The target is a response regulator from Dyadobacter, or possibly one domain of it: MNEFLMRQVEIYLADDDEDDRLFLREAITSIIPGITIIEAMDGQDLVDLISRKNESRNLTLILVDMNMPRLNGLEAISIIKSKPELKNIPALMVSTSQDASLKKQAYQLGISTFITKPTTMDGYEDIARGIKICFVDQFIAGQDSSF

The starting design is a minibinder of 72 residues: SIREALRLLRRARRRFIRHRGASSSVFFFFFEMVEGRLEALADDDDEDDEDEEEGEALLARFYYLYRRYLRQ

A model of the two together, with the target as the first chain:
């Protein structure tokens, strides 16, 4: 395990539901140990936290819930993608619904993937495995980790 | 073309489900990531050479990951 490179991987995890945020955090830390998770309690909190980021050497990912107070997931992503220094950060949207119109809007805003929120811990672990294979493992191997 | 990339992706998905079943959500993660992006590109009325290059790169990335991590 390359501990130095794992310390350069960070995930911004935005969800106002404490239980869902906990389940995601537990799954991610179990499947991808040693990475940094930065938690945001709503869309405005996410925008504020990620706008203070000034390092470009890390692999940064955004995992954002659709329904949040102040700014919802689409609104938060719209703001982030409007900023040249942030627009290339992969964003993965999580939602309890499969509303086709909202999903299409999210992809048009530039998200990397749209995930239906699971109802089991195994489902959360499968999300973490997808993140590991598609982004983290590629970054560690020196491969293209952008989507 | 972007439409051709979507056709090939969807064929790979049907083949995967036929052989492995629909129980592996890691494979669904891969399919959703690429399909969603290709569909957004296909709906863009201002398609150009850069859009086609992005679509080809997405499909190539899918087959690379599929062969290394998902077929086994």
């Amino acid at each position: 395990m390359n501990e130095f490179l794992m310390r350069q991987v960070e995930i911004y995890l935005a969800d106002d539901d404490e239980d869902d945020r906990l389940f995601l955090r537990e799954a991610i830390t179990s499947i991808i140990p040693g990475i940094t998770i930065i938690e945001a309690m709503d869309g405005q909190d996410l925008v504020d936290l990620i706008s203070r980021k000034n390092e470009s050497r890390n692999l940064t990912l955004i995992l954002v819930d659709m329904n949040m107070p102040r700014l919802n997931g689409l609104e938060a992503i719209s703001i982030i993608k409007s900023k040249p220094e942030l627009k290339n950060i992969p964003a993965l949207m999580v939602s309890t619904s499969q509303d086709a119109s909202l999903k299409k809007q999210a992809y048009q805003l530039g998200i990397s993937t749209f995930i239906t929120k699971p109802t089991t811990m195994d489902g959360y672990e499968d999300i973490a495995r997808g993140i590991k294979i598609c982004f983290v493992d590629q970054f560690i191997a020196g491969q293209d980790s952008s989507f | 073309s972007i439409r051709e990339a979507l056709r090939l992706l969807r064929r790979a998905r049907r083949r995967f489900i036929r052989h492995r079943g629909a129980s592996s959500s890691v494979f669904f993660f891969f399919f959703e990531m690429v399909e969603g992006r290709l569909e957004a590109l296909a709906d863009d009325d201002d398609e150009d050479d850069e859009d086609e290059e992005e679509g080809e790169a997405l499909l190539a990335r899918f087959y690379y990951l599929y062969r290394r991590y998902l077929r086994q």

The binder meets the target with its second and third helices. The second lies across a hydrophobic patch formed by target strand residues L92, T113 and I115 and helix residues G130, I131 and C134, then runs past K103, K104 and Y107 on another target helix. The third faces the target's C-terminal tail, including D144 and F147. Every residue mentioned here with a number above 72 belongs to the target, and the rest belong to the binder.

All structures and outcomes are computer predictions, and none has been tested in the laboratory. Each design is made from the best one so far, called the baseline, and compared with it.

The first design combines E32->Q on the second helix with R61->K on the third, and predicted binding is about unchanged. Q32 keeps a backbone hydrogen bond to target Y107 but gives up the other contacts of E32 with that residue and the salt bridge to K103. K61, still positive, pairs with target D144 and touches S146 and F147 much as arginine does. The pair appears tolerated, and the starting design remains the baseline.

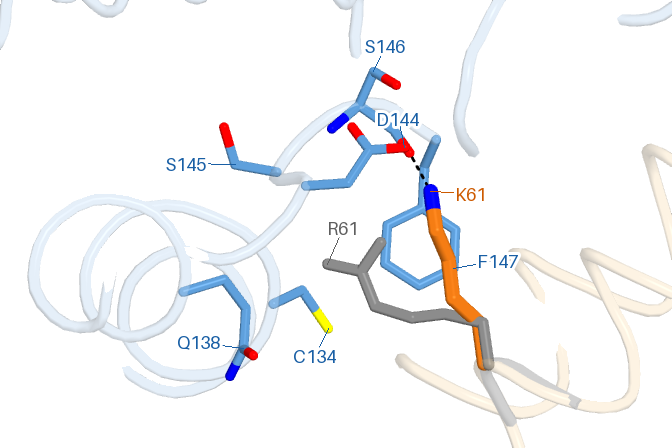
R61->K near target D144, S146 and F147, with the old side chain in gray, the new one in orange and target residues in blue. Dashes in these pictures mark polar contacts in a single prediction; the discussion ignores those that don't recur across predictions.

With R37->Q, on the second helix, the binder is predicted to bind more tightly. Arginine only rests against target Y107. Glutamine keeps that contact, also meets S112, and forms a hydrogen bond to the S112 backbone. A shorter, neutral side chain with an amide tip probably fits better beside this target loop. This design becomes the baseline.

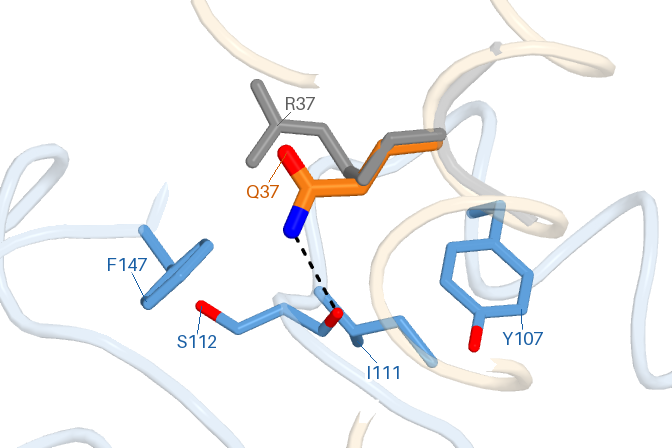
R37->Q with target Y107, I111 and S112.

F29->Y, in the second helix, is expected to reduce affinity. F29 sits in the hydrophobic patch among target L92, T113, I115, G130, I131 and C134. Tyrosine retains only I115 from that set and lies toward D126 and I127, while Q37 loses its packing against S112. A hydroxyl is costly to bury without a hydrogen-bonding partner, which may explain why the ring shifts. F29 stays.

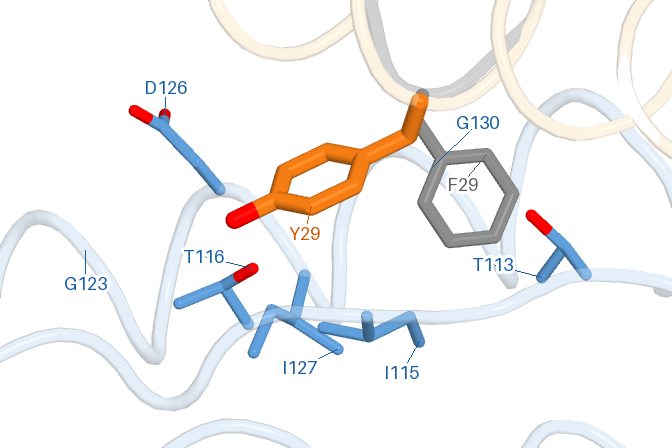
F29->Y with target T113, I115, D126, I127 and G130.

Predicted binding is weaker with R61->E. Arginine forms a salt bridge with target D144 and hydrogen bonds to the backbone of D144 and S146. Glutamate merely touches S146 and F147. Elsewhere, binder V34 gains contact with F147 and L65 loses Q138. Since lysine appears tolerated here, the likely problem is placing a negative charge beside an acidic tail. The baseline keeps R61.

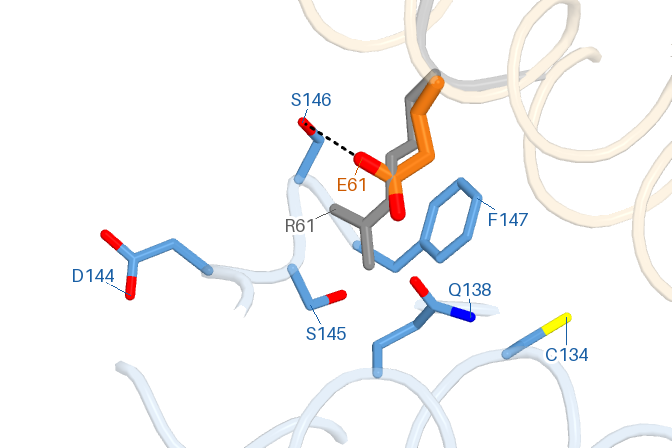
R61->E with target D144, S146 and F147.

Pairing F29->Y with R61->Y gives a design expected to be a much weaker binder. Y29 again shifts toward target D126 and I127. Y61 hydrogen bonds to the C134 backbone and touches Q138 and F147, but the salt bridge to D144 is gone. Binder M33 and L65 both lose F147, and L65 also loses Q138. The drop exceeds that of F29->Y alone, suggesting that Y61 adds to the cost. Neither mutation is kept.

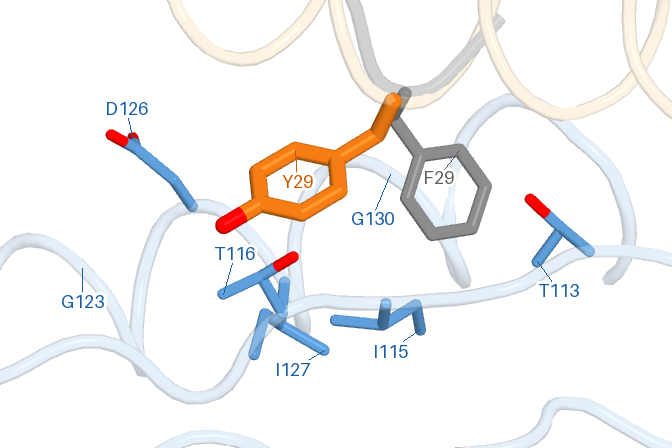
F29->Y with target I115, D126 and I127.

G36->W, on the second helix, is far inferior by the score. G36 only grazes target Y107, and with tryptophan the binder cannot be placed reliably, so there are no new contacts to interpret. One plausible reading is that the helix passes too close to Y107 to accommodate a large ring. Sparse contact does not necessarily mean spare room, and glycine stays.

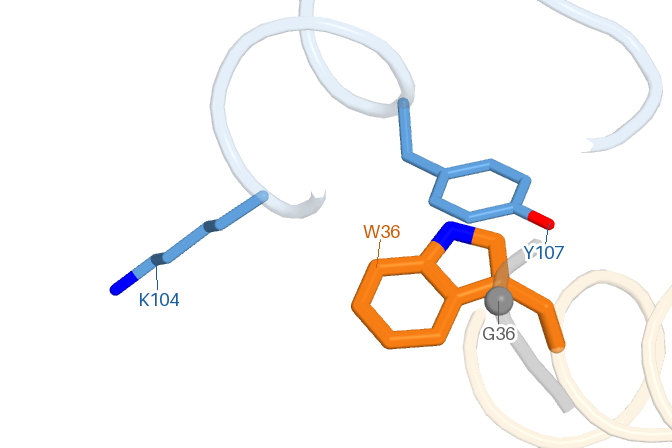
G36->W with target K104 and Y107.

The design carrying F29->L is predicted to bind more weakly. Leucine is hydrophobic too, but it reaches only target I115 and G130, leaving L92, T113, I131 and C134. Binder Q37 also loses its packing with S112, and L58 with F147. Hydrophobicity alone seems insufficient, with the patch favoring the size and flat shape of phenylalanine. The baseline is unchanged.

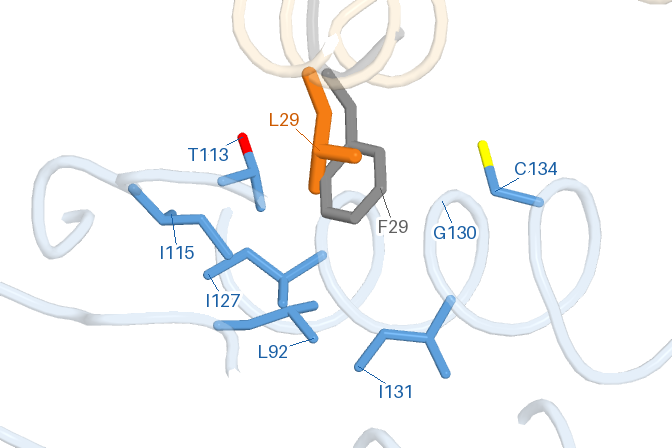
F29->L with target L92, T113, I115, G130, I131 and C134.

Q37->Y is expected to reduce affinity sharply. Glutamine lies against target Y107 and S112 and bonds to the S112 backbone, whereas the tyrosine design yields no trustworthy model of the complex. Arginine and glutamine can both bend, so a broad, rigid ring may be too awkward for this space. Q37 is retained.

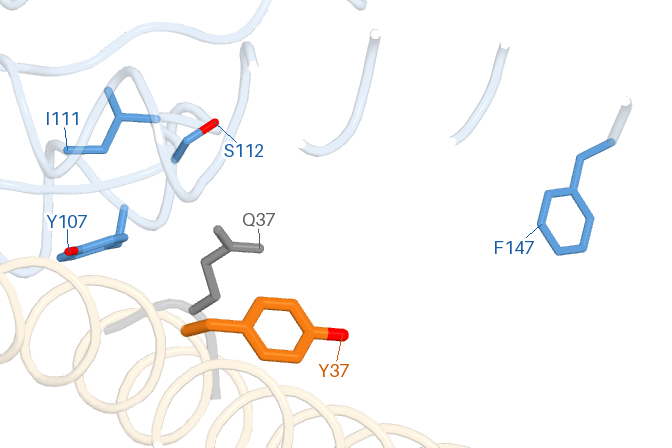
Q37->Y with target Y107, I111 and S112.

Together, S25->G and A40->N leave predicted binding about the same. These positions lie toward opposite ends of the second helix. Glycine gives up the hydrogen bond from S25 to target D126, while N40 keeps alanine's contact with Y107 and adds a hydrogen bond to its backbone. Binder F29 gains I127, and Q37 loses its packing against S112. The separate effects cannot be read from this pair, and it is not adopted.

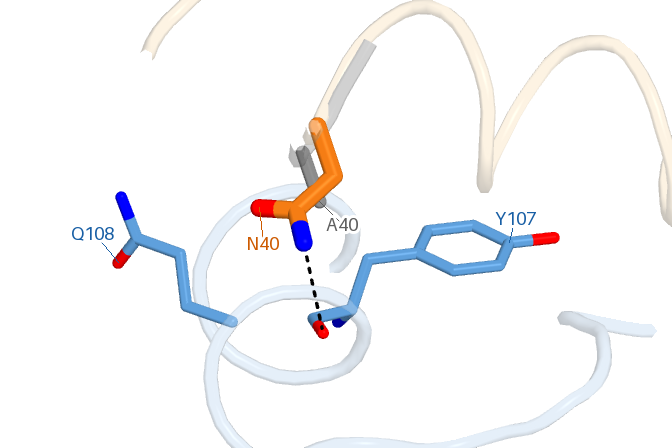
A40->N with target Y107 and Q108.

Predicted binding is much weaker after M33->Y. M33 lies in the middle of the interface, touching target T113, C134, F135 and F147, with a backbone hydrogen bond to T113. No dependable binding arrangement emerges for the tyrosine design. Methionine can thread between closely spaced neighbors, and a stiff ring with a polar tip probably cannot. M33 remains.

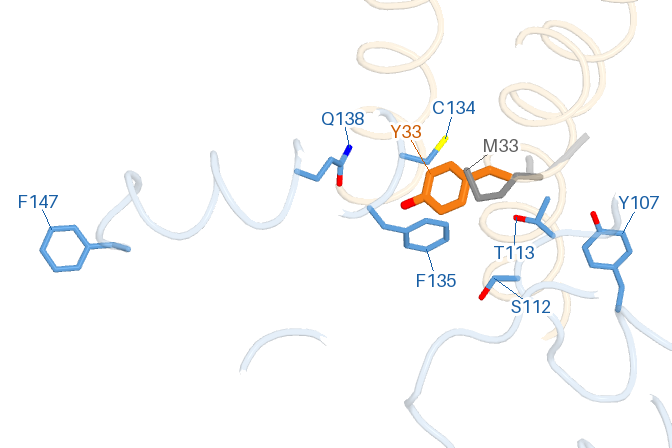
M33->Y with target T113, C134, F135 and F147.

The combination of E32->L and D43->E, both on the second helix, is predicted to bind far more weakly. L32 holds only the backbone hydrogen bond to target Y107, losing the other Y107 contacts and the K103 salt bridge. E43 still pairs with K104 but no longer lies snugly against it. The M33 hydrogen bond to T113 also disappears, as does the packing of Q37 with S112 and of L58 with F147. The earlier design with Q32 loses the K103 bridge without a net penalty, so that loss alone is an unlikely explanation. Either mutation could be responsible, and both are dropped.

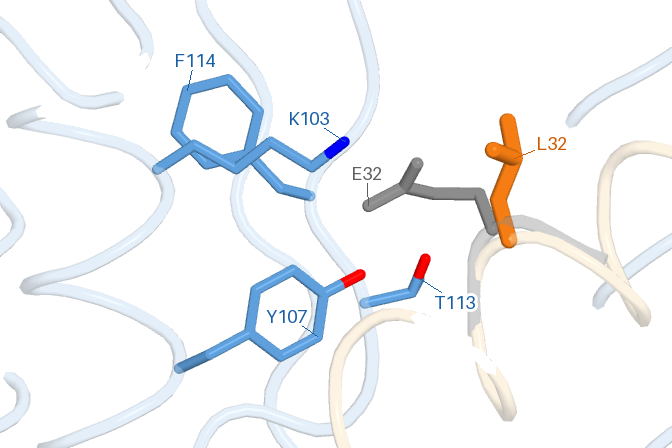
E32->L with target K103, Y107 and T113.

G36->L together with D43->E is expected to make a much weaker binder. In the baseline, G36 skims target Y107 and D43 pairs with K104, but the new complex is too uncertain to show what replaces these contacts. Crowding at position 36 would agree with the tryptophan result. However, D43->E also appears in the previous design and could contribute. The baseline stands.

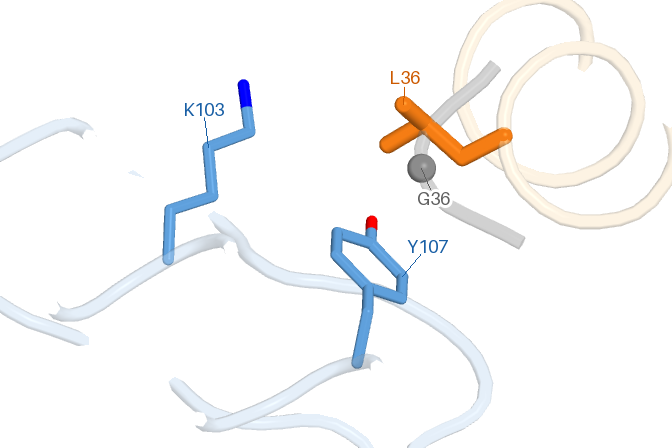
G36->L with target K103 and Y107.

F28->D on the second helix, combined with L65->I on the third, is expected to enhance affinity. Neither phenylalanine nor aspartate at position 28 makes lasting contact with the target. I65 keeps leucine's contacts with target Q138 and F147 but loses C134, and neighboring binder Y64 now meets Q143. The third helix may settle differently against the tail, although these contacts do not clearly explain the gain or assign it to one mutation. Both enter the new baseline.

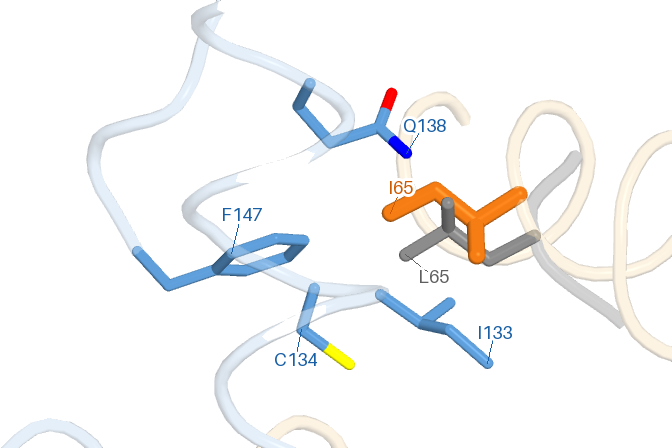
L65->I with target C134, Q138 and F147.

With Y66->A and Y69->L, near the end of the third helix, the design is inferior by the score. Position 66 makes no persistent target contact before or after. Y69 rests against target I133 and Q138, and the shorter leucine holds neither. Binder Y64 also loses Q143, and I65 loses Q138. This end of the helix seems to loosen, though removing the ring at 66 could matter as well. Both tyrosines stay.

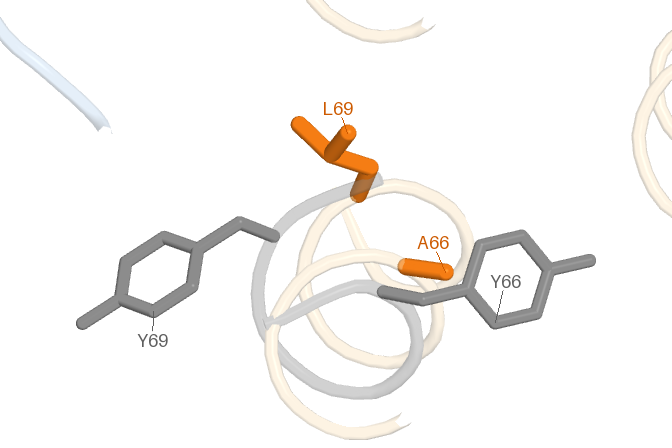
Y66->A and Y69->L, with the old binder overlaid on the new pose and no target residue near enough to be drawn.

S25->G, now on its own, makes predicted binding stronger. Serine touches and hydrogen bonds to target D126, while glycine hardly meets it, and binder V26 loses contact with I133. These losses do not explain the improvement. Glycine might let the start of the helix sit more comfortably, but the earlier design that pairs it with A40->N shows no gain, so the benefit may depend on the rest of the sequence. G25 joins the baseline.

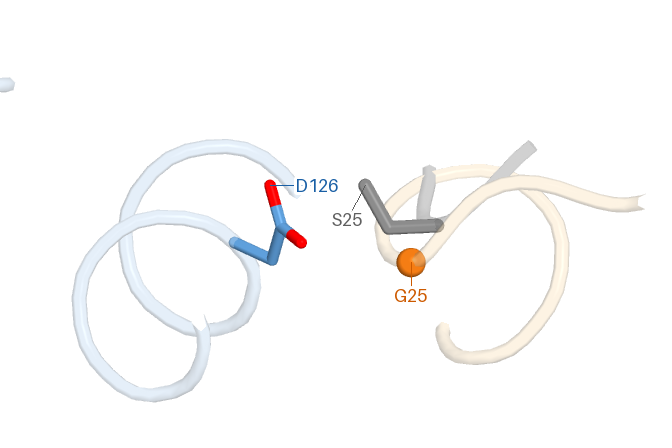
S25->G with target D126.

A40->N alone is predicted to bind about as tightly as the baseline. Asparagine again preserves the contact with target Y107 and adds a hydrogen bond to its backbone. A new hydrogen bond need not be a net gain, since it can simply replace bonds to water, and asparagine suits a helix less well than alanine. A40 is kept.

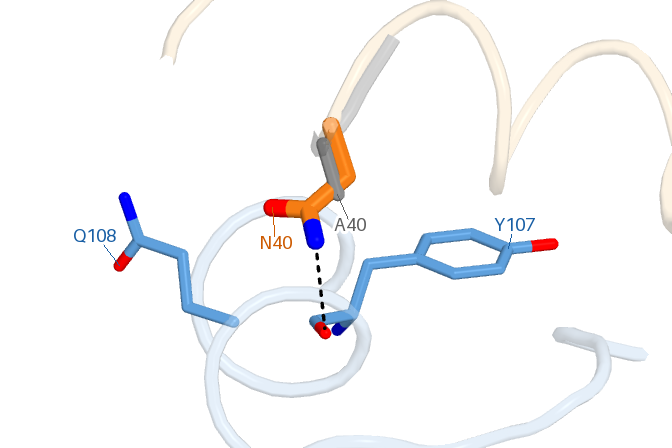
A40->N with target Y107 and Q108.

For L58->Y, on the third helix, predicted binding is far weaker. Both side chains touch target F147, and Q37 even gains a hydrogen bond to the I111 backbone. The contacts do not account for so large a drop, although the bulkier ring might disturb packing around the tail or within the binder. Leucine remains in the baseline.

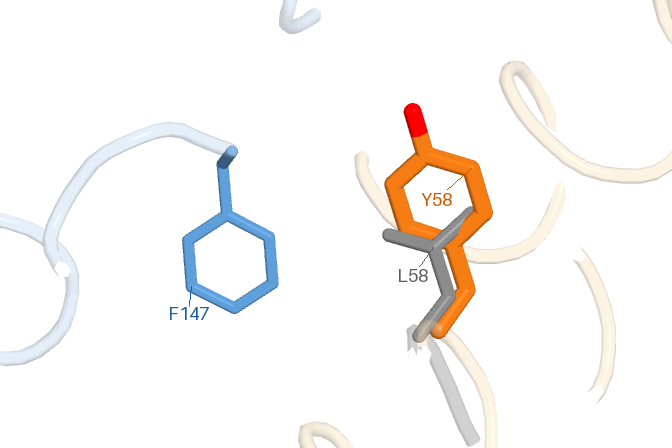
L58->Y with target F147.

The F30->Y design, altered in the second helix, is expected to be a weaker binder. Tyrosine meets target C134 and F147 just as phenylalanine does, while binder R61 loses its packing against D144. With so little visible change the cause is uncertain, but the hydroxyl may be unwelcome among these nonpolar neighbors. F30 is retained.

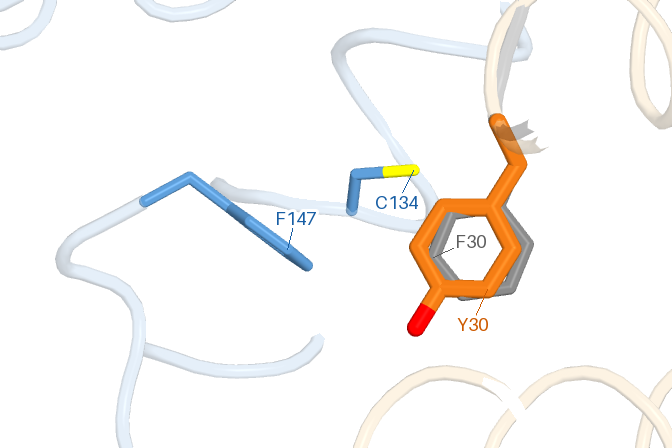
F30->Y with target C134 and F147.

F29->S is expected to reduce affinity greatly. In this baseline, F29 contacts target L92, T113, I115, I127, G130, I131, C134 and F135. With serine the binder adopts a different pose, in which S29 touches I115, bonds through its own backbone to T113 and forms a hydrogen bond to the F114 backbone. These polar links apparently cannot replace a ring that fills the patch, and F29 stays.

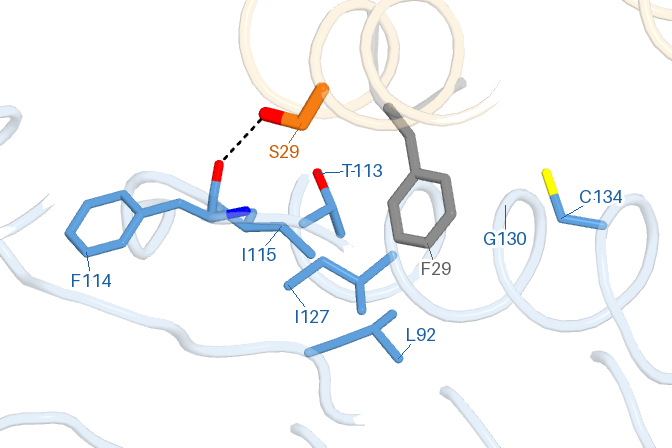
F29->S with target L92, T113, F114, I115 and C134.

The best design overall carries S25->G, F28->D, R37->Q and L65->I. It is predicted to bind much more tightly than the starting design, and its interface is modelled with confidence.

Its sequence is: SIREALRLLRRARRRFIRHRGASSGVFDFFFEMVEGQLEALADDDDEDDEDEEEGEALLARFYYIYRRYLRQ

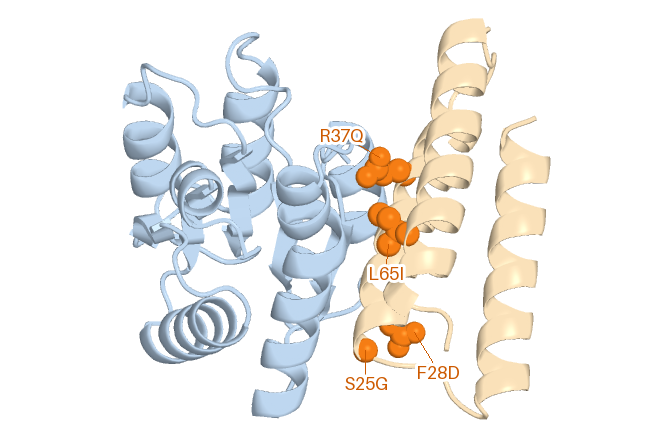
The final complex, with the target in pale blue, the binder in pale orange and the side chains that differ from the start as orange spheres.

Against this target, the predictions favor a hydrophobic center with well-fitted polar side chains around it. Phenylalanine at binder position 29 fills the central patch better than tyrosine, leucine or serine. Flexible M33 and nonpolar F30 extend that center toward target C134 and F147, and L58 and I65 also meet F147. Tyrosine is disfavored at 30, and strongly so at 33 and 58.

Along target Y107, the predictions favor glycine at 36 and glutamine at 37, which reaches the S112 backbone, while large rings are best avoided at both. Alanine and asparagine serve about equally at 40. E32 and D43 pair with target K103 and K104. Glutamine appears tolerated at 32, but leucine there and glutamate at 43 occur only in combinations predicted to bind much more weakly.

At the target's tail, the predictions favor a positive side chain at 61 facing D144, and disfavor an acidic one. They also support keeping Y66 and Y69 together, with Y69 against I133, and adopting D28 and I65 as a pair. With that pair in place, glycine is preferred at 25, even at the cost of a hydrogen bond.